Side-chain replacements in a minibinder against an MliC family protein

The site on this MliC family protein from Burkholderiales poses a problem of mixed chemistry. Its strands and loops place aromatic and aliphatic side chains among arginines, histidines and a glutamate, so a helical binder must cover nonpolar surface while accommodating nearby charge. Every structure and binding outcome described here is computed, not measured.

Target sequence: MRRPGRAGAAGACAHSGPAATAPERVVRYACDRGETLEVRYRSHPDVAVLSYHGQRFELPIQPSGSGFAYGDGRHNLRGKGDALTLEVGRMVPLQCTAQP

Starting binder, 86 residues: DVWRAIRRLARMARNPRLRARARRDLERFRSEQMRLFEESFARLDELIERAGGGGRRAYYEARLERVSREYKRVARGLERVRKLLA

Computed backbone of the complex, before any changes:
Amino acid sequence: MRRPGRAGAAGACAHSGPAATAPERVVRYACDRGETLEVRYRSHPDVAVLSYHGQRFELPIQPSGSGFAYGDGRHNLRGKGDALTLEVGRMVPLQCTAQP
Amino acid sequence: DVWRAIRRLARMARNPRLRARARRDLERFRSEQMRLFEESFARLDELIERAGGGGRRAYYEARLERVSREYKRVARGLERVRKLLA
Repeated sequence: MRRPGRAGAAGACAHSGPAATAPERVVRYACDRGETLEVRYRSHPDVAVLSYHGQRFELPIQPSGSGFAYGDGRHNLRGKGDALTLEVGRMVPLQCTAQP
Repeated sequence: DVWRAIRRLARMARNPRLRARARRDLERFRSEQMRLFEESFARLDELIERAGGGGRRAYYEARLERVSREYKRVARGLERVRKLLA
């Protein structure tokens, strides 16, 4: 028994059993100092979900002249191709490379 | 105590029978320490922003500098252990 029907609160329904599937691209990175990162790139809205030291951060897309950028003011991801830089506050930036 | 833990990890790293465990313990400890430092920086940045000027701001700025120095020392210590295991 689960749920039929339609309708719902948050705008419309998901209560009827739609599954809104928004494909996300999940990339794992190998970084300086033995660090690793996982980033989930989503669209509509365009965000990157960063997993970093056991916490997750949703980072909106930002303007970028080349490559891509996401950030929330304290966490900034900037990248091009397989390269990614993570800046978090006053921490030393991480330089990362996407893994297959 | 952070430095006692770093020294323990370094001793484990030099023991061939413990290298796999040393890698796992190092990864977990490094992750925890980096998170704690970032949290400290974020809190101090907020306190400095909220402070007007004068002594309160100067107090928090001095603390920020001390935390920054310790962060760099701890980060270098952990990197030395990681290189022993590389």

The starting binder meets the target through helices 2 and 3. Each trial modifies the incumbent, the best design up to that point, and is compared with it.

Trial 1. The bottom line on R to S at position 35, L to E at 64 and R to Y at 82 is much poorer predicted binding. In the incumbent, R35 on helix 2 lies against target Q55, while on helix 3 L64 meets target R90 and R82 meets target R33 and G34. The variant has no reliable pose, and the three replacements cannot be judged separately.

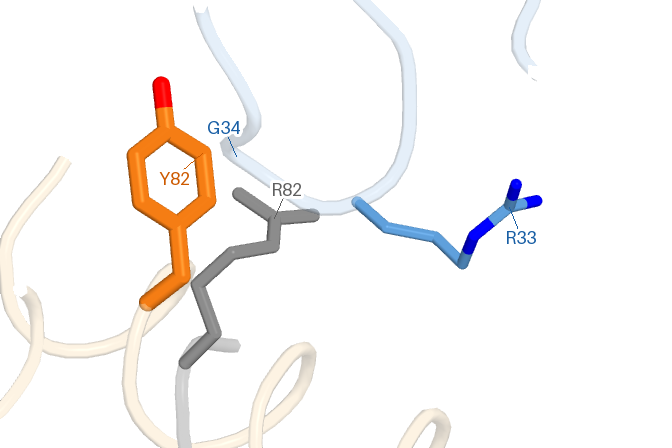
R to Y at binder position 82 near target R33 and G34, with the old side chain gray, the new one orange and target residues blue. In every panel, a dashed line is a polar contact in that particular model; some don't hold up in repeat predictions, and the text doesn't count them.

Trial 2. Once F to L at position 37, F to E at 41 and D to Y at 45 are in the sequence, predicted affinity is far lower. On helix 2, both phenylalanines touch target M91, F41 also covers target R90, and D45 forms salt bridges with target R74 and R90. Removing aromatic surface and charge pairing together may explain why no dependable complex emerges.

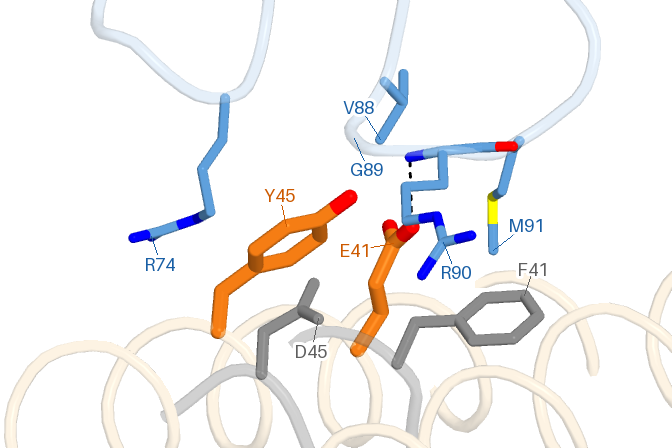
F to E at position 41 and D to Y at 45, with target R74, R90 and M91.

Trial 3. After E to M at position 38 and A to L at 75, predicted binding improves. On helix 2, M38 gives up the glutamate's salt bridge to target R74, keeps target V88 and M91, and adds target Y52, H53 and Q55. On helix 3, L75 reaches target R33 and V92, where alanine made no lasting contact. Wider nonpolar coverage plausibly outweighs the lost ion pair, though neither replacement is isolated. Both are carried forward.

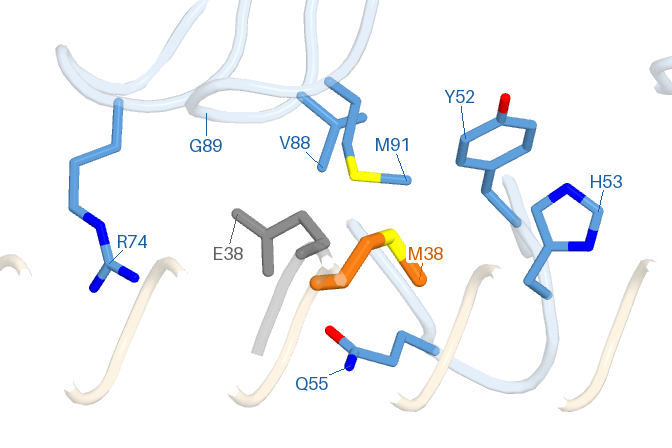
E to M at position 38, with target Y52, H53, Q55, R74, V88 and M91.

Trial 4. With Y to E at position 71, the binder is predicted to outperform the incumbent. Like the tyrosine, this helix 3 glutamate rests against target M91 and V92 and hydrogen-bonds to the V92 backbone, so its own contacts do not explain the gain. Elsewhere, binder K72 gains contact with target V92 and binder R30 with target E35, while binder F37 eases away from target M91. E71 is retained.

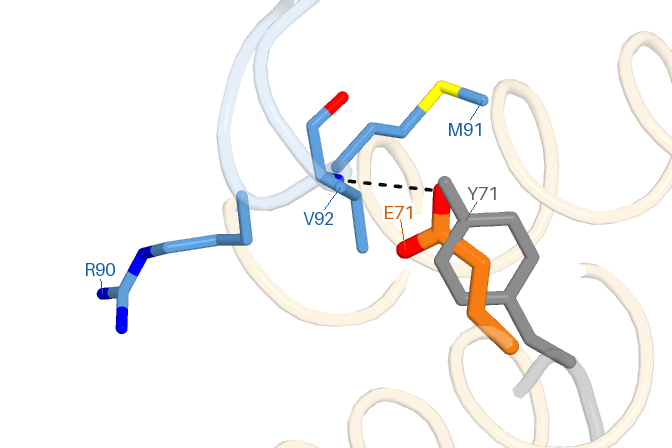
Y to E at position 71, with target R90, M91 and V92.

Trial 5. Following E to R at position 32 and R to L at 63, the binder is expected to bind about as strongly as before. Neither position, on helices 2 and 3 respectively, engages the target consistently before or after, which probably explains the tolerance. The incumbent stays.

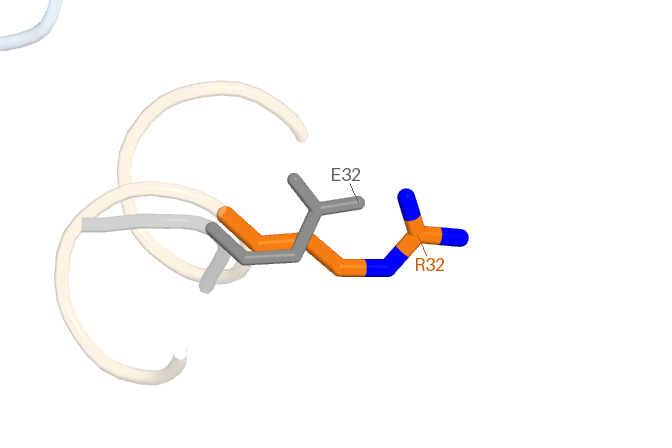
E to R at position 32, with no target residue near enough to draw.

Trial 6. With D to R at position 45, L to E at 64 and E to Y at 71 in place, the binder is predicted to fall far short of the incumbent. No trustworthy pose is found. Binder D45 had paired with target R90, so an arginine there could repel it, and binder L64 had lain against the same residue. The return to Y71 undoes an earlier gain, but each replacement's share is unknown.

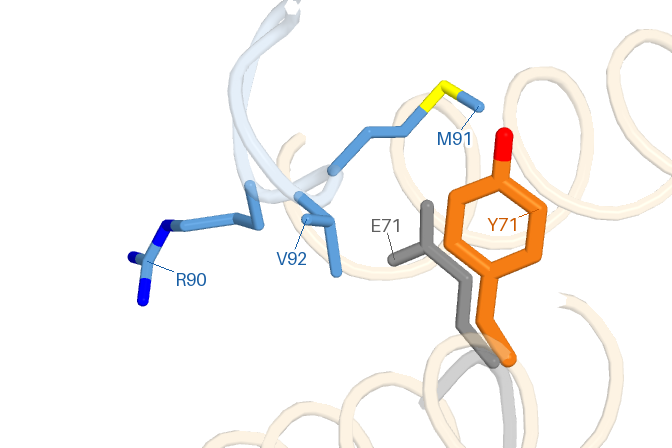
E to Y at position 71, laid onto the earlier design's pose, with target R90, M91 and V92.

Trial 7. The bottom line on W to R at position 3, R to I at 35 and R to L at 63 is improved predicted binding. Position 3, on helix 1, and position 63 stay clear of the target. On helix 2, R35 had touched target H53, whereas I35 settles against target Y52 and Q55. Binder E27 now reaches target H53, binder S31 trades its hydrogen bond to H53 for contact with target Y52, and binder R30 forms a salt bridge with target E35. A branched hydrocarbon suits the tyrosine ring, making I35 a plausible but unproven contributor. All three replacements are kept.

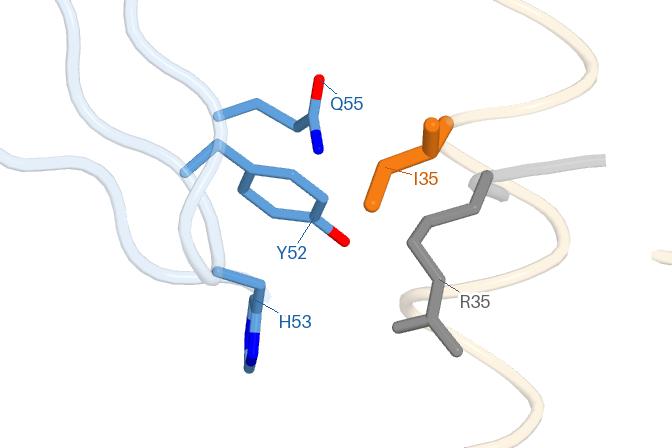
R to I at position 35, with target Y52, H53 and Q55.

Trial 8. Once E to Y at position 79 is in the sequence, predicted affinity is essentially unchanged. This helix 3 position touched target R33 in the starting design, but now neither side chain holds a contact. Binder M34 picks up target E35 and L94 while binder E27 leaves target H53, to no net advantage. E79 remains.

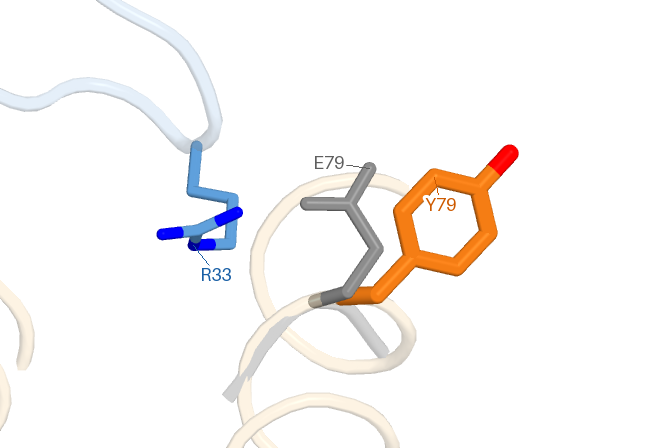
E to Y at position 79, with target R33.

Trial 9. After F to V at position 41, predicted binding deteriorates. The phenylalanine spans target V88, R90 and M91, while valine reaches only M91. Nonpolar character alone therefore seems insufficient without the ring's reach. The salt bridge from binder R30 to target E35 also disappears.

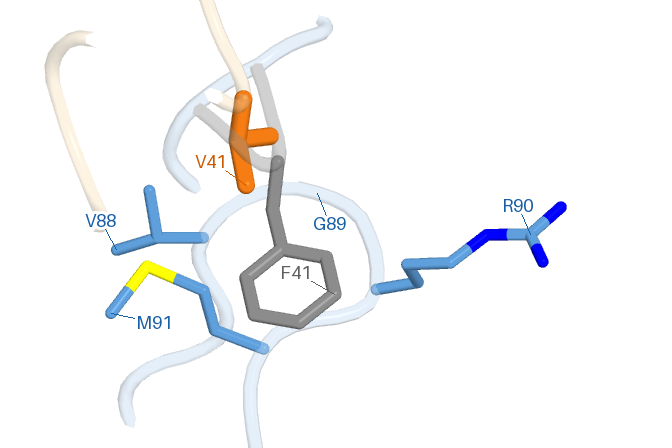
F to V at position 41, with target V88, R90 and M91.

Trial 10. With I to A at position 35, F to W at 37 and E to L at 71, the binder is predicted to underperform the incumbent badly. Alanine removes much of the side chain that met target Y52 and Q55, tryptophan adds bulk where F37 only grazed target M91, and leucine has no side-chain group to hydrogen-bond with the backbone of target V92. Any of these could contribute, and the variant's placement is too uncertain to tell.

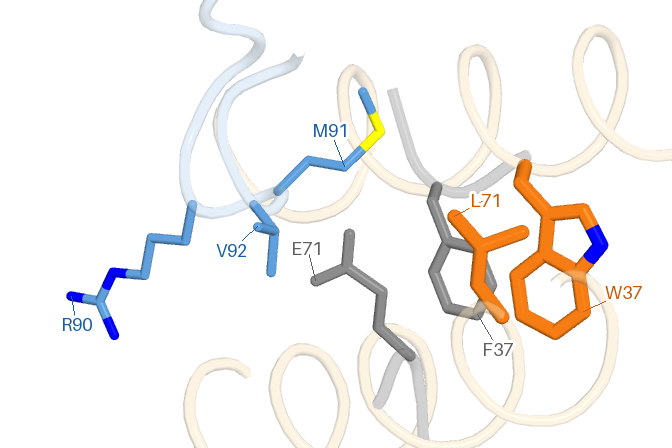
E to L at position 71 and F to W at 37, with target R90, M91 and V92.

Trial 11. Following F to K at position 41, the binder is expected to bind far more weakly. No credible pose survives. Lysine removes the ring from target V88 and M91 and would bring positive charge close to target R90. That double penalty may be why it fares worse than valine.

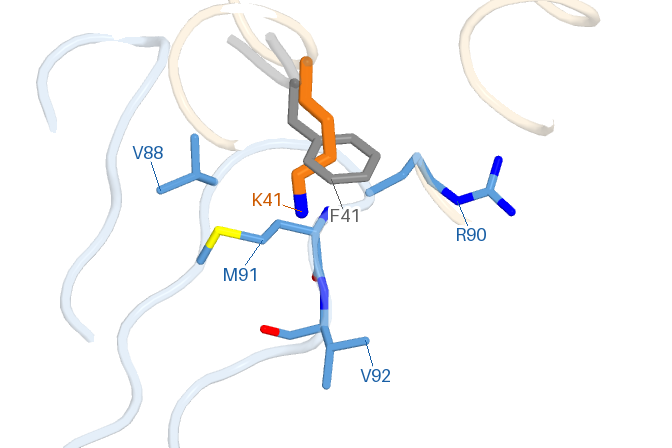
F to K at position 41, laid onto the earlier design's pose, with target V88, R90 and M91.

Trial 12. With E to S at position 71 in place, the binder is predicted to trail the incumbent by a wide margin. It no longer docks convincingly. Glutamate and tyrosine both contact target M91 and V92 and hydrogen-bond to the V92 backbone. Serine, although polar, is probably too short to do the same.

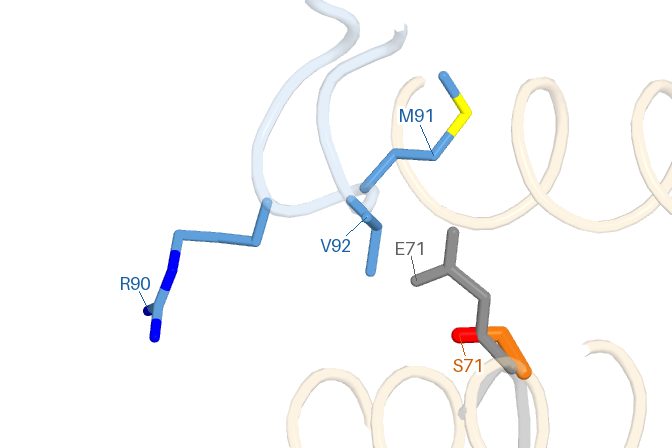
E to S at position 71, laid onto the earlier design's pose, with target R90, M91 and V92.

Trial 13. The bottom line on E to S at position 46 is that predicted binding is about the same. On helix 2, the glutamate only brushes target R74, whereas serine touches it and makes a hydrogen bond. An added bond need not help, perhaps because water competes for it. E46 is kept.

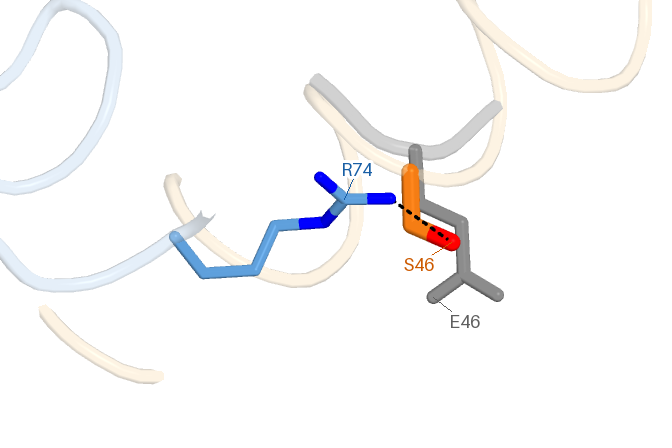
E to S at position 46, with target R74.

Trial 14. Once R to W at position 30 is in the sequence, predicted affinity is much lower. This helix 2 arginine forms a salt bridge with target E35. Tryptophan hydrogen-bonds to E35 and leans on target R33, but cannot pair charges. Binder S31 and M34 also shift from target Y52 toward H53, so the cost may combine a lost ion pair with a disturbed fit.

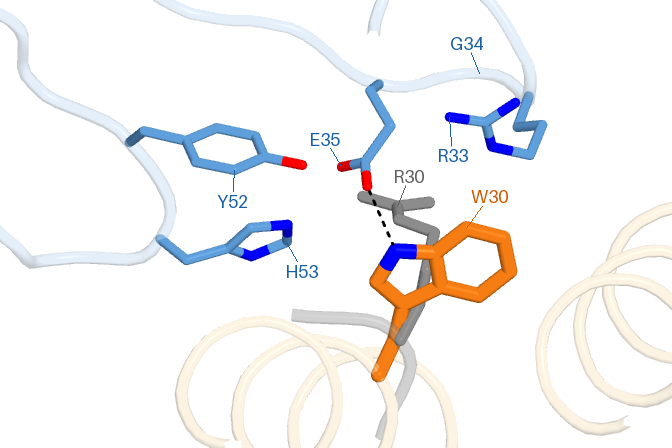
R to W at position 30, with target R33, E35, Y52 and H53.

Trial 15. After M to Y at position 34, predicted binding weakens. On helix 2, tyrosine keeps the methionine's contacts with target Y52 and M91 and adds target H53, which binder E27 loses. The contacts offer no clear explanation, though a flexible chain may fit here better than a rigid ring.

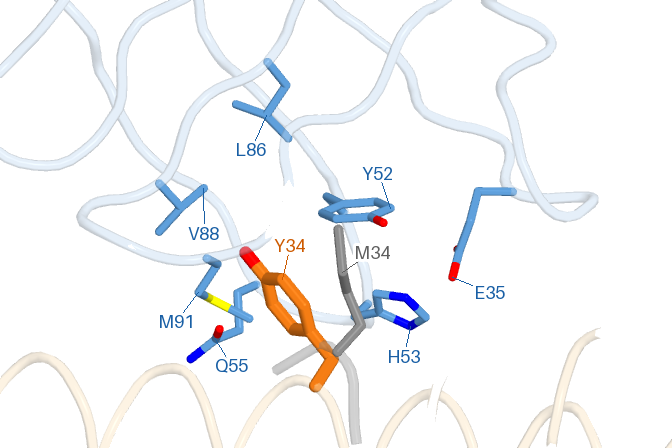
M to Y at position 34, with target Y52, H53 and M91.

Trial 16. With F to R at position 37 and M to T at 38, the binder is predicted to perform far below the incumbent. Its pose is unresolved. M38 had reached target Y52, F57, V88 and M91, a nonpolar cluster that short, polar threonine is unlikely to fill. Arginine also introduces charge near target M91, so the loss cannot be assigned to position 38 alone.

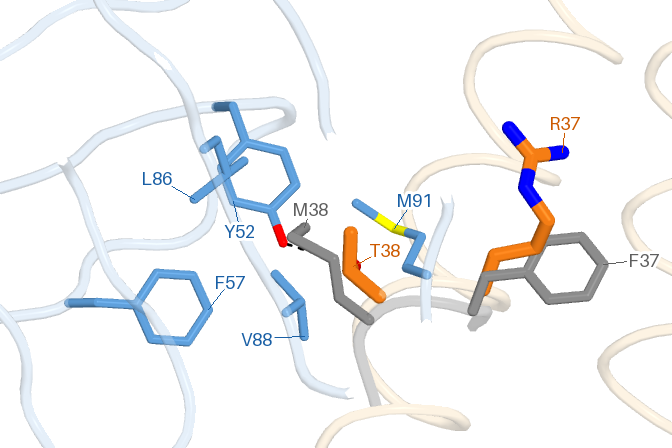
M to T at position 38 and F to R at 37, with target Y52, F57, V88 and M91.

Trial 17. Following I to Q at position 35, L to W at 75 and R to E at 82, the binder is expected to bind much more weakly. Q35 keeps target Y52 but exchanges target Q55 for H53. W75 touches the same target residues as leucine, R33 and V92, while E82 loses target R33 despite the opposite charge. Binder R30 also loses its salt bridge to target E35. No single cause is isolated.

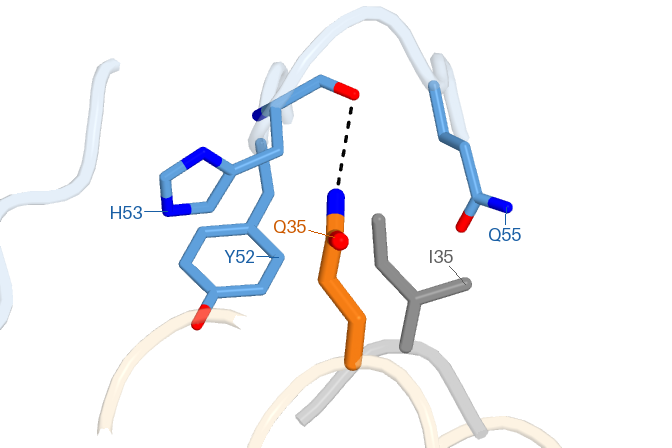
I to Q at position 35, with target Y52, H53 and Q55.

Trial 18. With M to F at position 38 and F to W at 41 in place, the binder is predicted to lag far behind the incumbent. F38 extends to target H75 and L86 but releases target M91, and W41 loses target V88. Binder R57 also comes close to the like-charged target R90. The larger rings together seem to disturb the fit despite their added nonpolar surface.

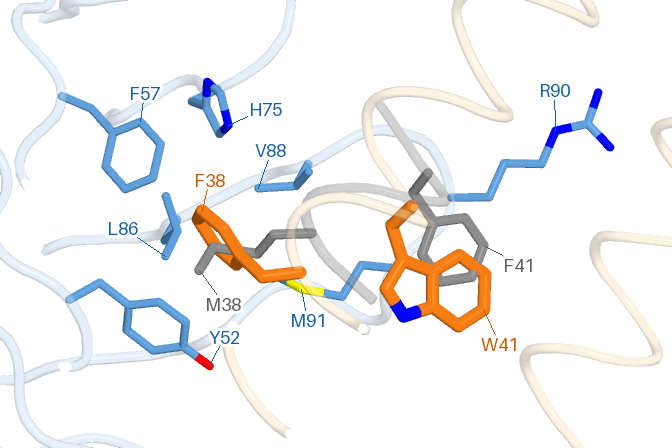
M to F at position 38 and F to W at 41, with target Y52, F57, H75, L86, V88, R90 and M91.

Trial 19. The bottom line on R to D at position 30, S to R at 31 and L to R at 64 is far poorer predicted binding. The complex cannot be modelled with any assurance. D30 would face the like charge of target E35, R64 that of target R90, and R31 could crowd target Y52 and H53, where serine sat. These liabilities are inferred and not separated.

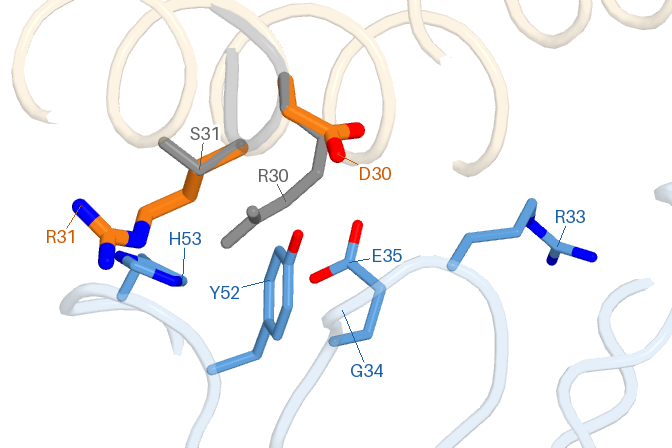
R to D at position 30 and S to R at 31, laid onto the earlier design's pose, with target E35, Y52 and H53.

The best design is that of trial 7, with a confidently modelled interface and far better predicted binding than the start. It carries W to R at position 3, R to I at 35, E to M at 38, R to L at 63, Y to E at 71 and A to L at 75.

Final binder: DVRRAIRRLARMARNPRLRARARRDLERFRSEQMILFMESFARLDELIERAGGGGRRAYYEALLERVSREEKRVLRGLERVRKLLA

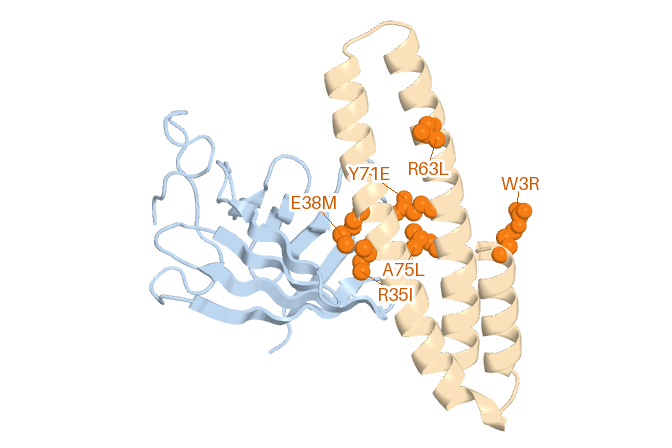
The final complex, with the target pale blue, the binder pale orange and side chains that differ from the start as orange spheres.

Against this target, the predictions favor a closely fitted nonpolar face on helix 2, flanked by specific polar contacts. Single replacements support phenylalanine at binder position 41 across target V88, R90 and M91, flexible methionine at 34 against target Y52 and M91, arginine at 30 to pair with target E35, and glutamate at 71 to reach the backbone of target V92. Combined replacements suggest, less firmly, methionine at 38 in the target's nonpolar cluster, isoleucine at 35 against target Y52 and Q55, and leucine at 75 against target R33 and V92. The predictions disfavor shortening binder residues 41 or 71, placing bulkier rings at 30, 34 or jointly at 38 and 41, and probably bringing like charges near target R90 or E35.